Biochemist: Which surface of the target does the binder cover?

Structural biologist: The target is a response regulator from a Deltaproteobacteria bacterium, possibly just one domain of it. The modelled site lies toward its C-terminal end, where two helices, a strand and nearby loops present a mix of aromatic, aliphatic and acidic side chains.

Biochemist: The binder is a nanobody, and both chains are numbered sequentially, with no antibody scheme.

Target: MASASAGILCALTRSMSNTAKKILIADSNETSRQSLRAFINGLGHEVFEAATGPEVIDRASSIHPDLIMMDLILPGMNGDEATARLKRNMSTRNIPVVINTGWTTACNVEERADRALNAGAAEILYRPFYFPMLRDVLRSYLLA

Starting binder: EVQLVESGGGLVQAGGSLRLSCVASGITLSGIWLAWYRQPPGNERDWVATIHKERTRYADSVKGRFTVSRDNAKNTLYLQMNSLEPEDTATYYCWDQRNRIWGQGTLVTVSS

Backbone model:
Amino acid sequence: MASASAGILCALTRSMSNTAKKILIADSNETSRQSLRAFINGLGHEVFEAATGPEVIDRASSIHPDLIMMDLILPGMNGDEATARLKRNMSTRNIPVVINTGWTTACNVEERADRALNAGAAEILYRPFYFPMLRDVLRSYLLA
Amino acid sequence: EVQLVESGGGLVQAGGSLRLSCVASGITLSGIWLAWYRQPPGNERDWVATIHKERTRYADSVKGRFTVSRDNAKNTLYLQMNSLEPEDTATYYCWDQRNRIWGQGTLVTVSS
């Protein structure tokens, strides 16, 4: 059982690494996360979720996703600080971080977006999304 | 009122070049996430290029042939299109993500 399973897993892992990607999404709003999960799953990728900033850090380290899509405003740690931590850590610094956020003057969204970019975020996208644009932005970071 | 106005489209032979302009009014383009999109006849809009601060990115289909740039003094976004192919035929739009505003589009037709 174990050796046959290991051989199958090795072959499946090589095949999946050529097509499907792992995407970690972080948003405290469950409805927003479910919508984004459905869209990304429809593109053929596997989705993992986080609801808080610290959870993003923990899951990025354990899952090693191919891309992180993260709300700028998150409980426990906002996306700008989370980005800085991810980019300082050797095991996660190469993971592209796409920040997504709503339009609000609360919580200094514009200032935080600038800090996230300066910390190494790849992109800032503002909700609501034009989904064909989101598809193309994600594709550009996932095609290697 | 915030407006984006594209210009520079037209009919060009395959292998030729065009430079598209997108002039903004009512907003300052400096530092803003901006993109070029194109809509081929009968199809959905496809991403072409993005510029944000010093960062530029391109769709694979145009990489090496198209260059996006911004002139902050003229408040204008540019798309230099070289080595045009019939498949580049489309209406080209500029997009301001922050204000969620499209321009009206400028038609580019590439004849074989």

Structural biologist: The structures and binding effects are all model predictions, so experiments could tell a different story. The starting binder, which has no reliable modelled pose, is our initial reference. Each variant is built on the reference, compared with it, and replaces it only by improving on it.

Biochemist: What happens with glycine in place of the binder's Arg100, in CDR3?

Structural biologist: Predicted affinity holds about level, and the reference stays. Neither version settles on the target, so removing this long, charged side chain reveals little.

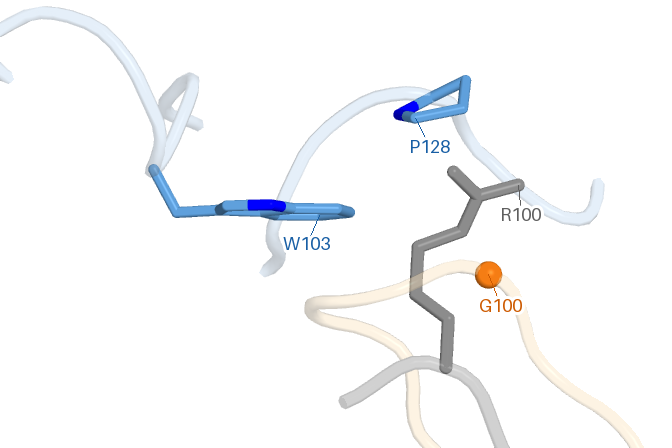
Glycine in place of binder Arg100 near target Trp103 and Pro128, with the old side chain gray, the new residue orange and target residues blue. Each close-up shows one of several predicted models, with close polar atoms joined by dashes; only those that persist from model to model count as bonds in the text.

Biochemist: And alanine in place of Arg98, in the same loop?

Structural biologist: Predicted affinity falls, so the change is dropped. Trimming the side chain to a methyl group leaves the placement uncertain, with no dependable contacts to explain the loss.

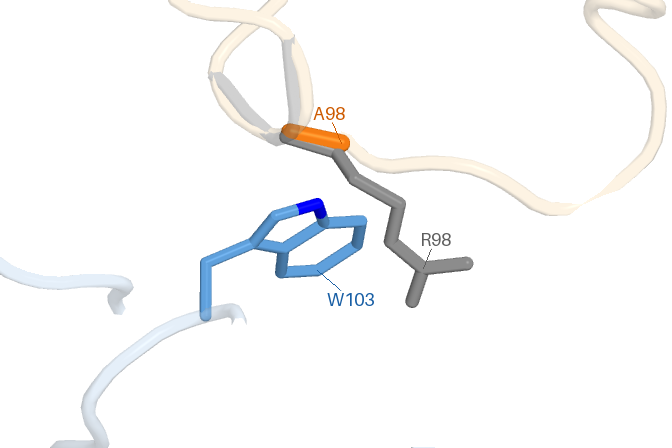
Alanine in place of binder Arg98 near target Trp103, with the old binder overlaid on the new pose.

Biochemist: How about tryptophan in place of its neighbour Gln97?

Structural biologist: That lowers predicted affinity. A large aromatic ring offers more surface to bury than an amide, but no definite binding mode emerges. Gln97 stays.

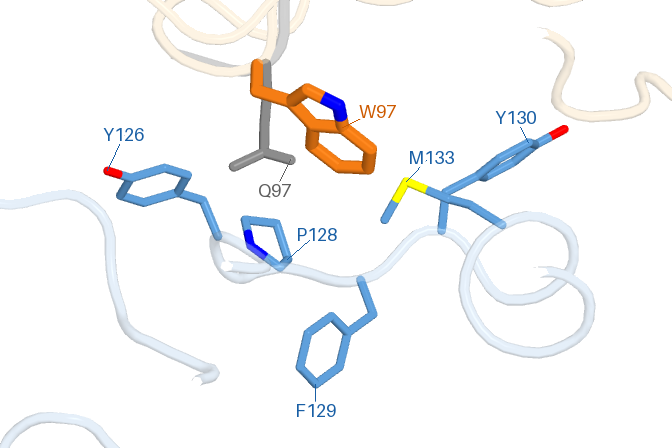
Tryptophan in place of binder Gln97 near target Tyr126, Tyr130 and Met133, with the old binder overlaid on the new pose.

Biochemist: In the binder's CDR2, what does leucine in place of Arg57 do?

Structural biologist: Predicted affinity goes down, and the arginine is kept. Leucine gives up charge and hydrogen bonding, but with both poses uncertain I can't identify a lost partner.

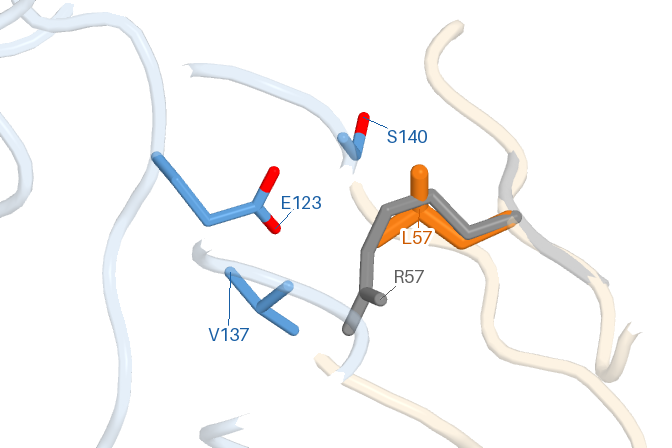
Leucine in place of binder Arg57 near target Glu123, Val137 and Ser140, with the old binder overlaid on the new pose.

Biochemist: Take two CDR2 changes together: isoleucine in place of His52 and phenylalanine in place of Arg55.

Structural biologist: The pair lowers predicted affinity and is discarded. The more hydrophobic loop still finds no clear position, and the two effects can't be separated.

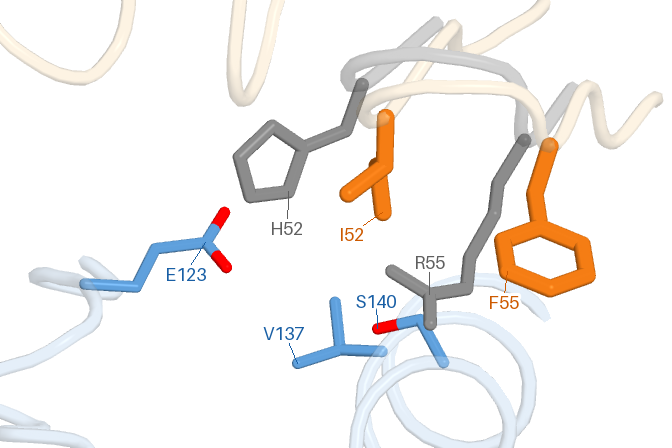
Isoleucine in place of binder His52 and phenylalanine in place of Arg55 near target Glu123, Val137 and Ser140, with the old binder overlaid.

Biochemist: What about histidine in place of the binder's Gln97?

Structural biologist: Predicted affinity falls, again without a trustworthy pose. Both rings tried here fare worse than glutamine, perhaps because a flexible amide is easier to accommodate. The reference stands.

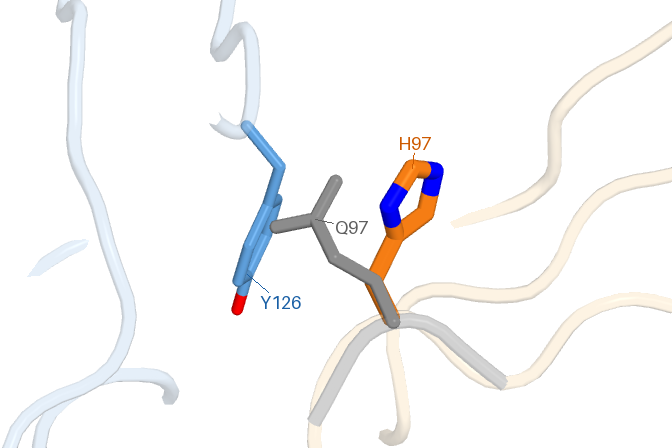
Histidine in place of binder Gln97 near target Tyr126, with the old binder overlaid on the new pose.

Biochemist: And arginine in place of Trp33, in CDR1?

Structural biologist: There is a drop in predicted affinity, so Trp33 remains. A rigid aromatic face becomes a flexible, charged chain, though the unsettled poses can't show why that costs.

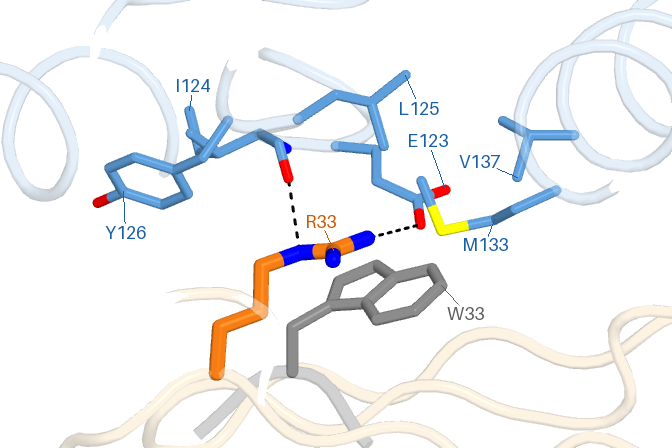
Arginine in place of binder Trp33, shown with target Glu123, Leu125, Tyr126 and Met133.

Biochemist: What follows from proline in place of the binder's Arg98?

Structural biologist: Predicted affinity declines, and we keep the reference. Proline restricts the backbone and removes a hydrogen bond donor, but there is no firm pose in which to judge either effect.

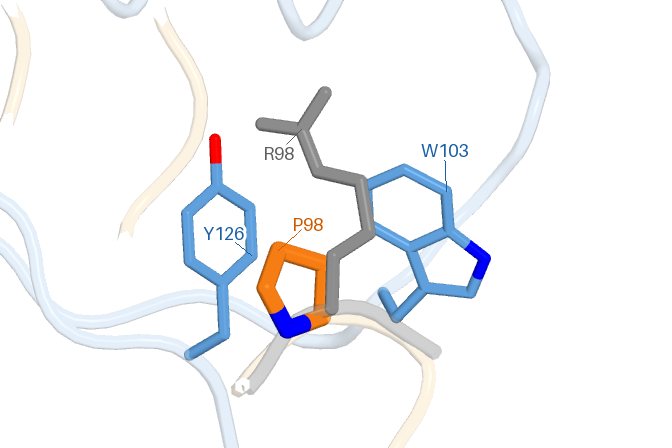
Proline in place of binder Arg98 near target Trp103 and Tyr126, with the old binder overlaid on the new pose.

Biochemist: Suppose the binder has lysine in place of Ile32, in CDR1, and glutamine in place of Arg98.

Structural biologist: Predicted affinity rises, and this variant becomes the reference. The binder now adopts a well-defined pose. Its Gln98 lies against the target's Trp103 and Tyr126 and hydrogen bonds to target Glu110, while its Lys32 makes no lasting contact. An amide can both rest on rings and bond to a carboxylate, but this variant alone can't divide the credit.

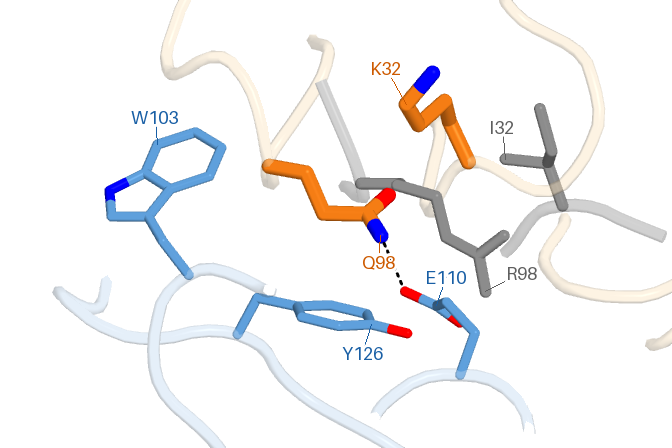
Lysine in place of binder Ile32 and glutamine in place of Arg98, shown with target Trp103, Glu110 and Tyr126.

Biochemist: How does the binder fare with phenylalanine in place of both Trp33 and, in CDR2, Lys53?

Structural biologist: Predicted affinity falls sharply, and the defined pose is lost. In the reference, which we keep, Trp33 hydrogen bonds to the target's Glu123 and Ile124 backbone and nestles against its Leu125, Tyr126 and Met133. Binder Lys53 forms salt bridges with target Glu110 and Asp114 and touches Leu117. Phenylalanine has neither the indole's donor nor the lysine's charge, so either loss, or both, could be responsible.

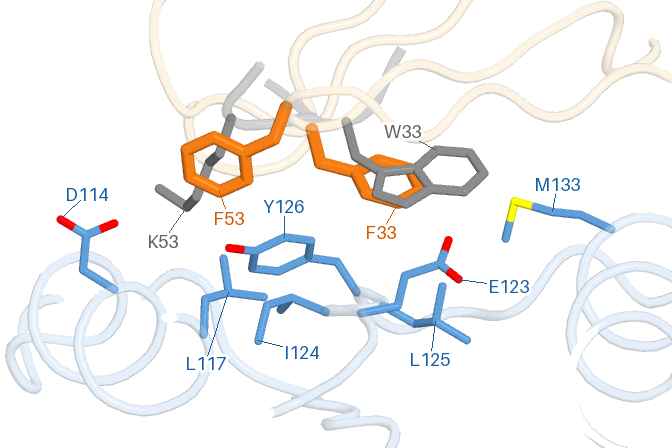
Phenylalanine in place of binder Trp33 and Lys53, shown with target Asp114, Leu117, Glu123, Leu125 and Met133.

Biochemist: What if we put arginine back in place of the binder's Gln98?

Structural biologist: Predicted affinity falls, so Gln98 stays. The pose becomes uncertain, and the contacts with target Trp103, Tyr126 and Glu110 no longer hold. Since binder Lys32 is still present, this shows that the glutamine matters, though not whether the lysine also helps. A mid-sized neutral amide seems to fit better than arginine, and to offer something alanine and proline lack.

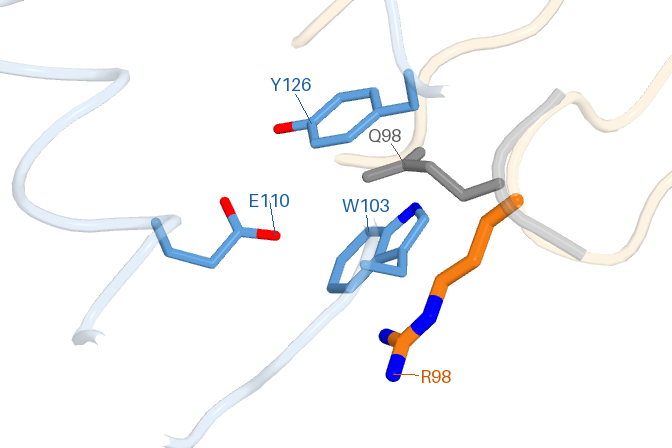
Arginine in place of binder Gln98, shown with target Trp103, Glu110 and Tyr126.

Biochemist: And glycine in place of Glu54, in the binder's CDR2?

Structural biologist: Predicted affinity rises, giving us a new reference. Neither residue contacts the target consistently, although binder Gln97 now reaches target Leu125. The contacts don't really explain the gain. Glycine may ease the loop's turn, or losing a negative charge may help against an acidic surface.

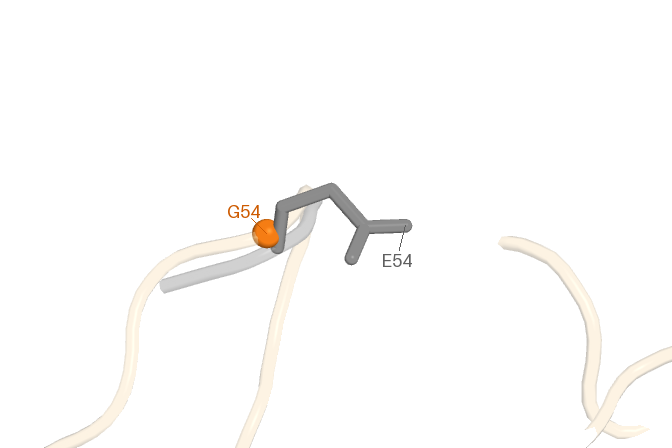
Glycine in place of binder Glu54, with no target residue near enough to be drawn.

Biochemist: What does phenylalanine in place of the binder's Arg100 do?

Structural biologist: It raises predicted affinity and is carried forward. Arginine rests only on the target's Pro128, whereas phenylalanine covers Tyr130 as well. Elsewhere, binder Trp95 gains contact with target Met133, and binder Gln97 leaves target Leu125. A ring probably suits this loop because proline and tyrosine both offer flat, nonpolar faces.

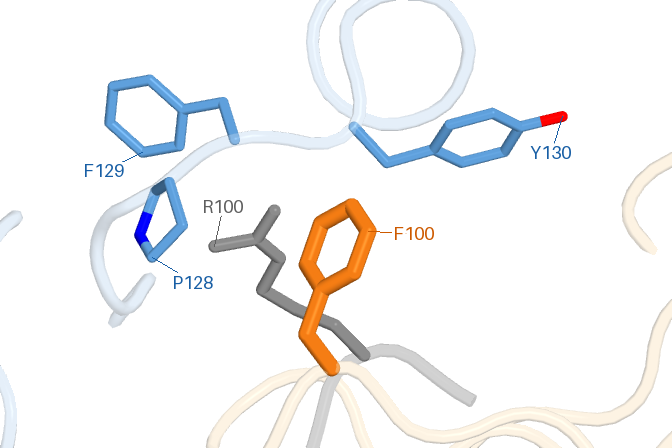
Phenylalanine in place of binder Arg100, shown with target Pro128, Phe129 and Tyr130.

Biochemist: How about lysine in place of the binder's Arg55?

Structural biologist: Predicted affinity falls despite the conserved charge, so the arginine stays. It lies along the target's Leu117 and hydrogen bonds to the backbone of Ala121 and Ala122, while lysine retains only the Ala122 bond. The broad guanidinium group, with its several donors, apparently does more than a single amine can.

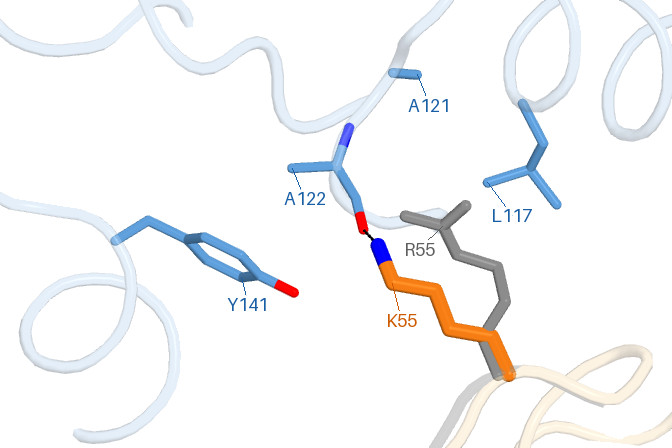
Lysine in place of binder Arg55, shown with target Leu117, Ala121, Ala122 and Tyr141.

Biochemist: And arginine in place of Thr50, also in CDR2?

Structural biologist: Predicted affinity goes up, and the variant takes over as the reference. Threonine only grazes the target's Glu123. Arginine forms a salt bridge with it, lies against target Val137 and hydrogen bonds to Ser140. In exchange, binder Arg57 gives up its bonds to Glu123 and Ser140, and binder Arg55 loses its bond to target Ala122. Position 50 seems the better place from which to reach that acid.

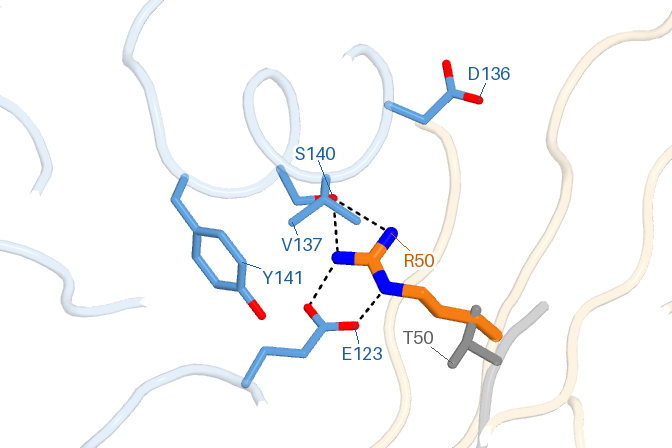
Arginine in place of binder Thr50, shown with target Glu123, Val137 and Ser140.

Biochemist: What happens with isoleucine in place of that Arg50?

Structural biologist: Predicted affinity falls steeply, and Arg50 is retained. Isoleucine scarcely reaches the target's Glu123 and loses its Val137 and Ser140. Binder Arg57 resumes bonding to Glu123 and Ser140, but that doesn't compensate. As with threonine, a short, uncharged side chain appears unable to serve this site.

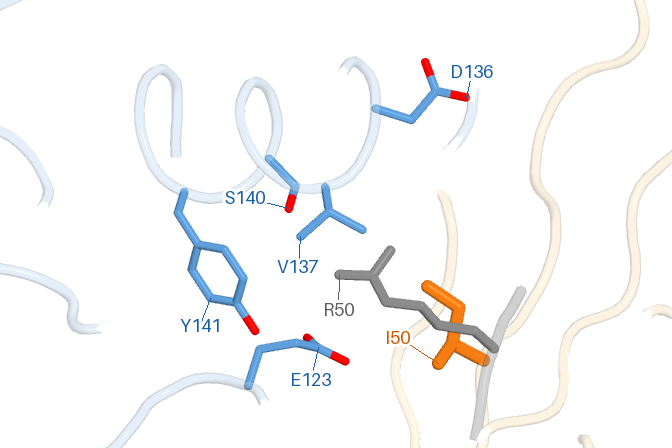
Isoleucine in place of binder Arg50, shown with target Glu123, Val137 and Ser140.

Biochemist: And tyrosine in place of Trp95, at the base of the binder's CDR3?

Structural biologist: Predicted affinity is essentially unchanged, so the reference stands. Tryptophan presses against the target's Tyr130 and Met133, while tyrosine just brushes Tyr130. The contacts don't explain why that costs so little; the position may tolerate a smaller ring.

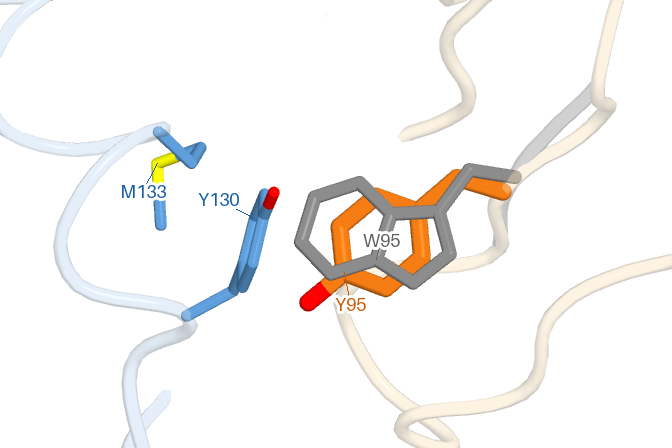
Tyrosine in place of binder Trp95, shown with target Tyr130 and Met133.

Biochemist: Consider phenylalanine in place of the binder's Arg50, with tyrosine in place of its Phe100.

Structural biologist: The fall in predicted affinity is large, and neither change is kept. Phe50 touches the target's Met133 and Val137 but makes no bond to its Glu123 or Ser140. In this reference, binder Phe100 sits on target Phe129 and Tyr130; tyrosine sits on Pro128 and Tyr130 instead. The isoleucine result makes me suspect the lost arginine, but the tyrosine's share is unknown.

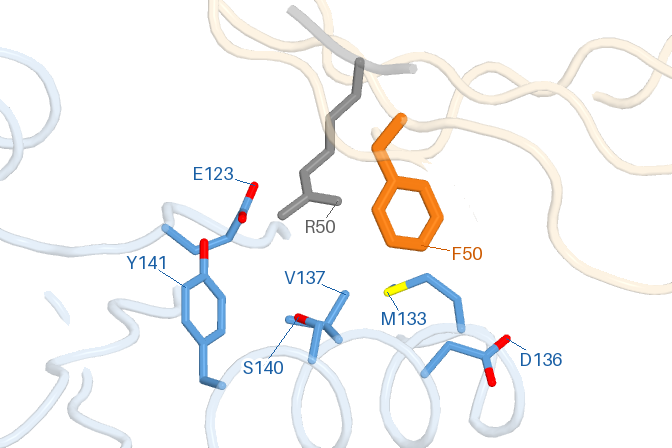
Phenylalanine in place of binder Arg50, shown with target Glu123, Met133, Val137 and Ser140.

Biochemist: Which design comes out best overall?

Structural biologist: The one carrying Lys32, Arg50, Gly54, Gln98 and Phe100. Its predicted affinity is far above the starting binder's, and its interface is modelled with confidence.

Final binder: EVQLVESGGGLVQAGGSLRLSCVASGITLSGKWLAWYRQPPGNERDWVARIHKGRTRYADSVKGRFTVSRDNAKNTLYLQMNSLEPEDTATYYCWDQQNFIWGQGTLVTVSS

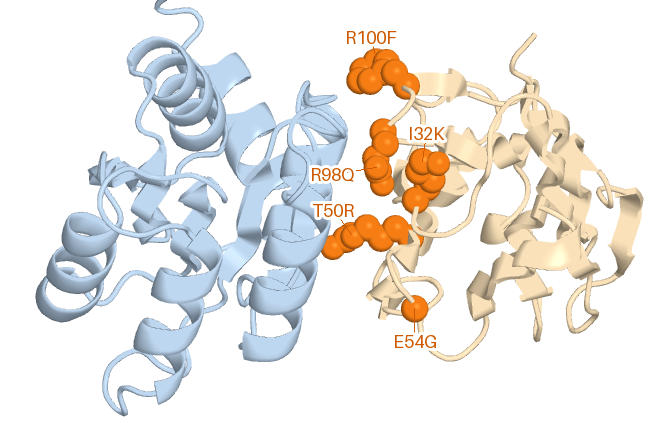
The whole final complex, with the target pale blue, the binder pale orange and side chains that differ from the start as orange spheres.

Biochemist: So what does this target want from a binder?

Structural biologist: The predictions favor positive, hydrogen bonding side chains in CDR2. Binder Arg50 pairs with target Glu123 and Ser140, and binder Lys53 with target Glu110 and Asp114. Binder Arg55 bonds to the backbone of target Leu117, and binder Arg57 to target Tyr141.

They also favor rings over the nonpolar patch. Binder Trp33 covers target Leu125 and Met133 while bonding to Glu123. Binder Phe100 meets target Phe129 and Tyr130, and the binder's Trp95, Tyr37 and Trp102 also gather around that tyrosine, though the last two are untested. Target Tyr126 is met by polar residues, the binder's His52, Gln97 and Gln98. Just off the interface, glycine is preferred to glutamate at binder position 54.

On the binder, the predictions argue against short or hydrophobic side chains at 50, lysine at 55, arginine at 98, and replacing Trp33 and Lys53 together with phenylalanine. With less certainty, because those poses are unresolved, they also disfavor arginine at 33, leucine at 57, rings at 97, alanine or proline at 98, and a hydrophobic pair at 52 and 55.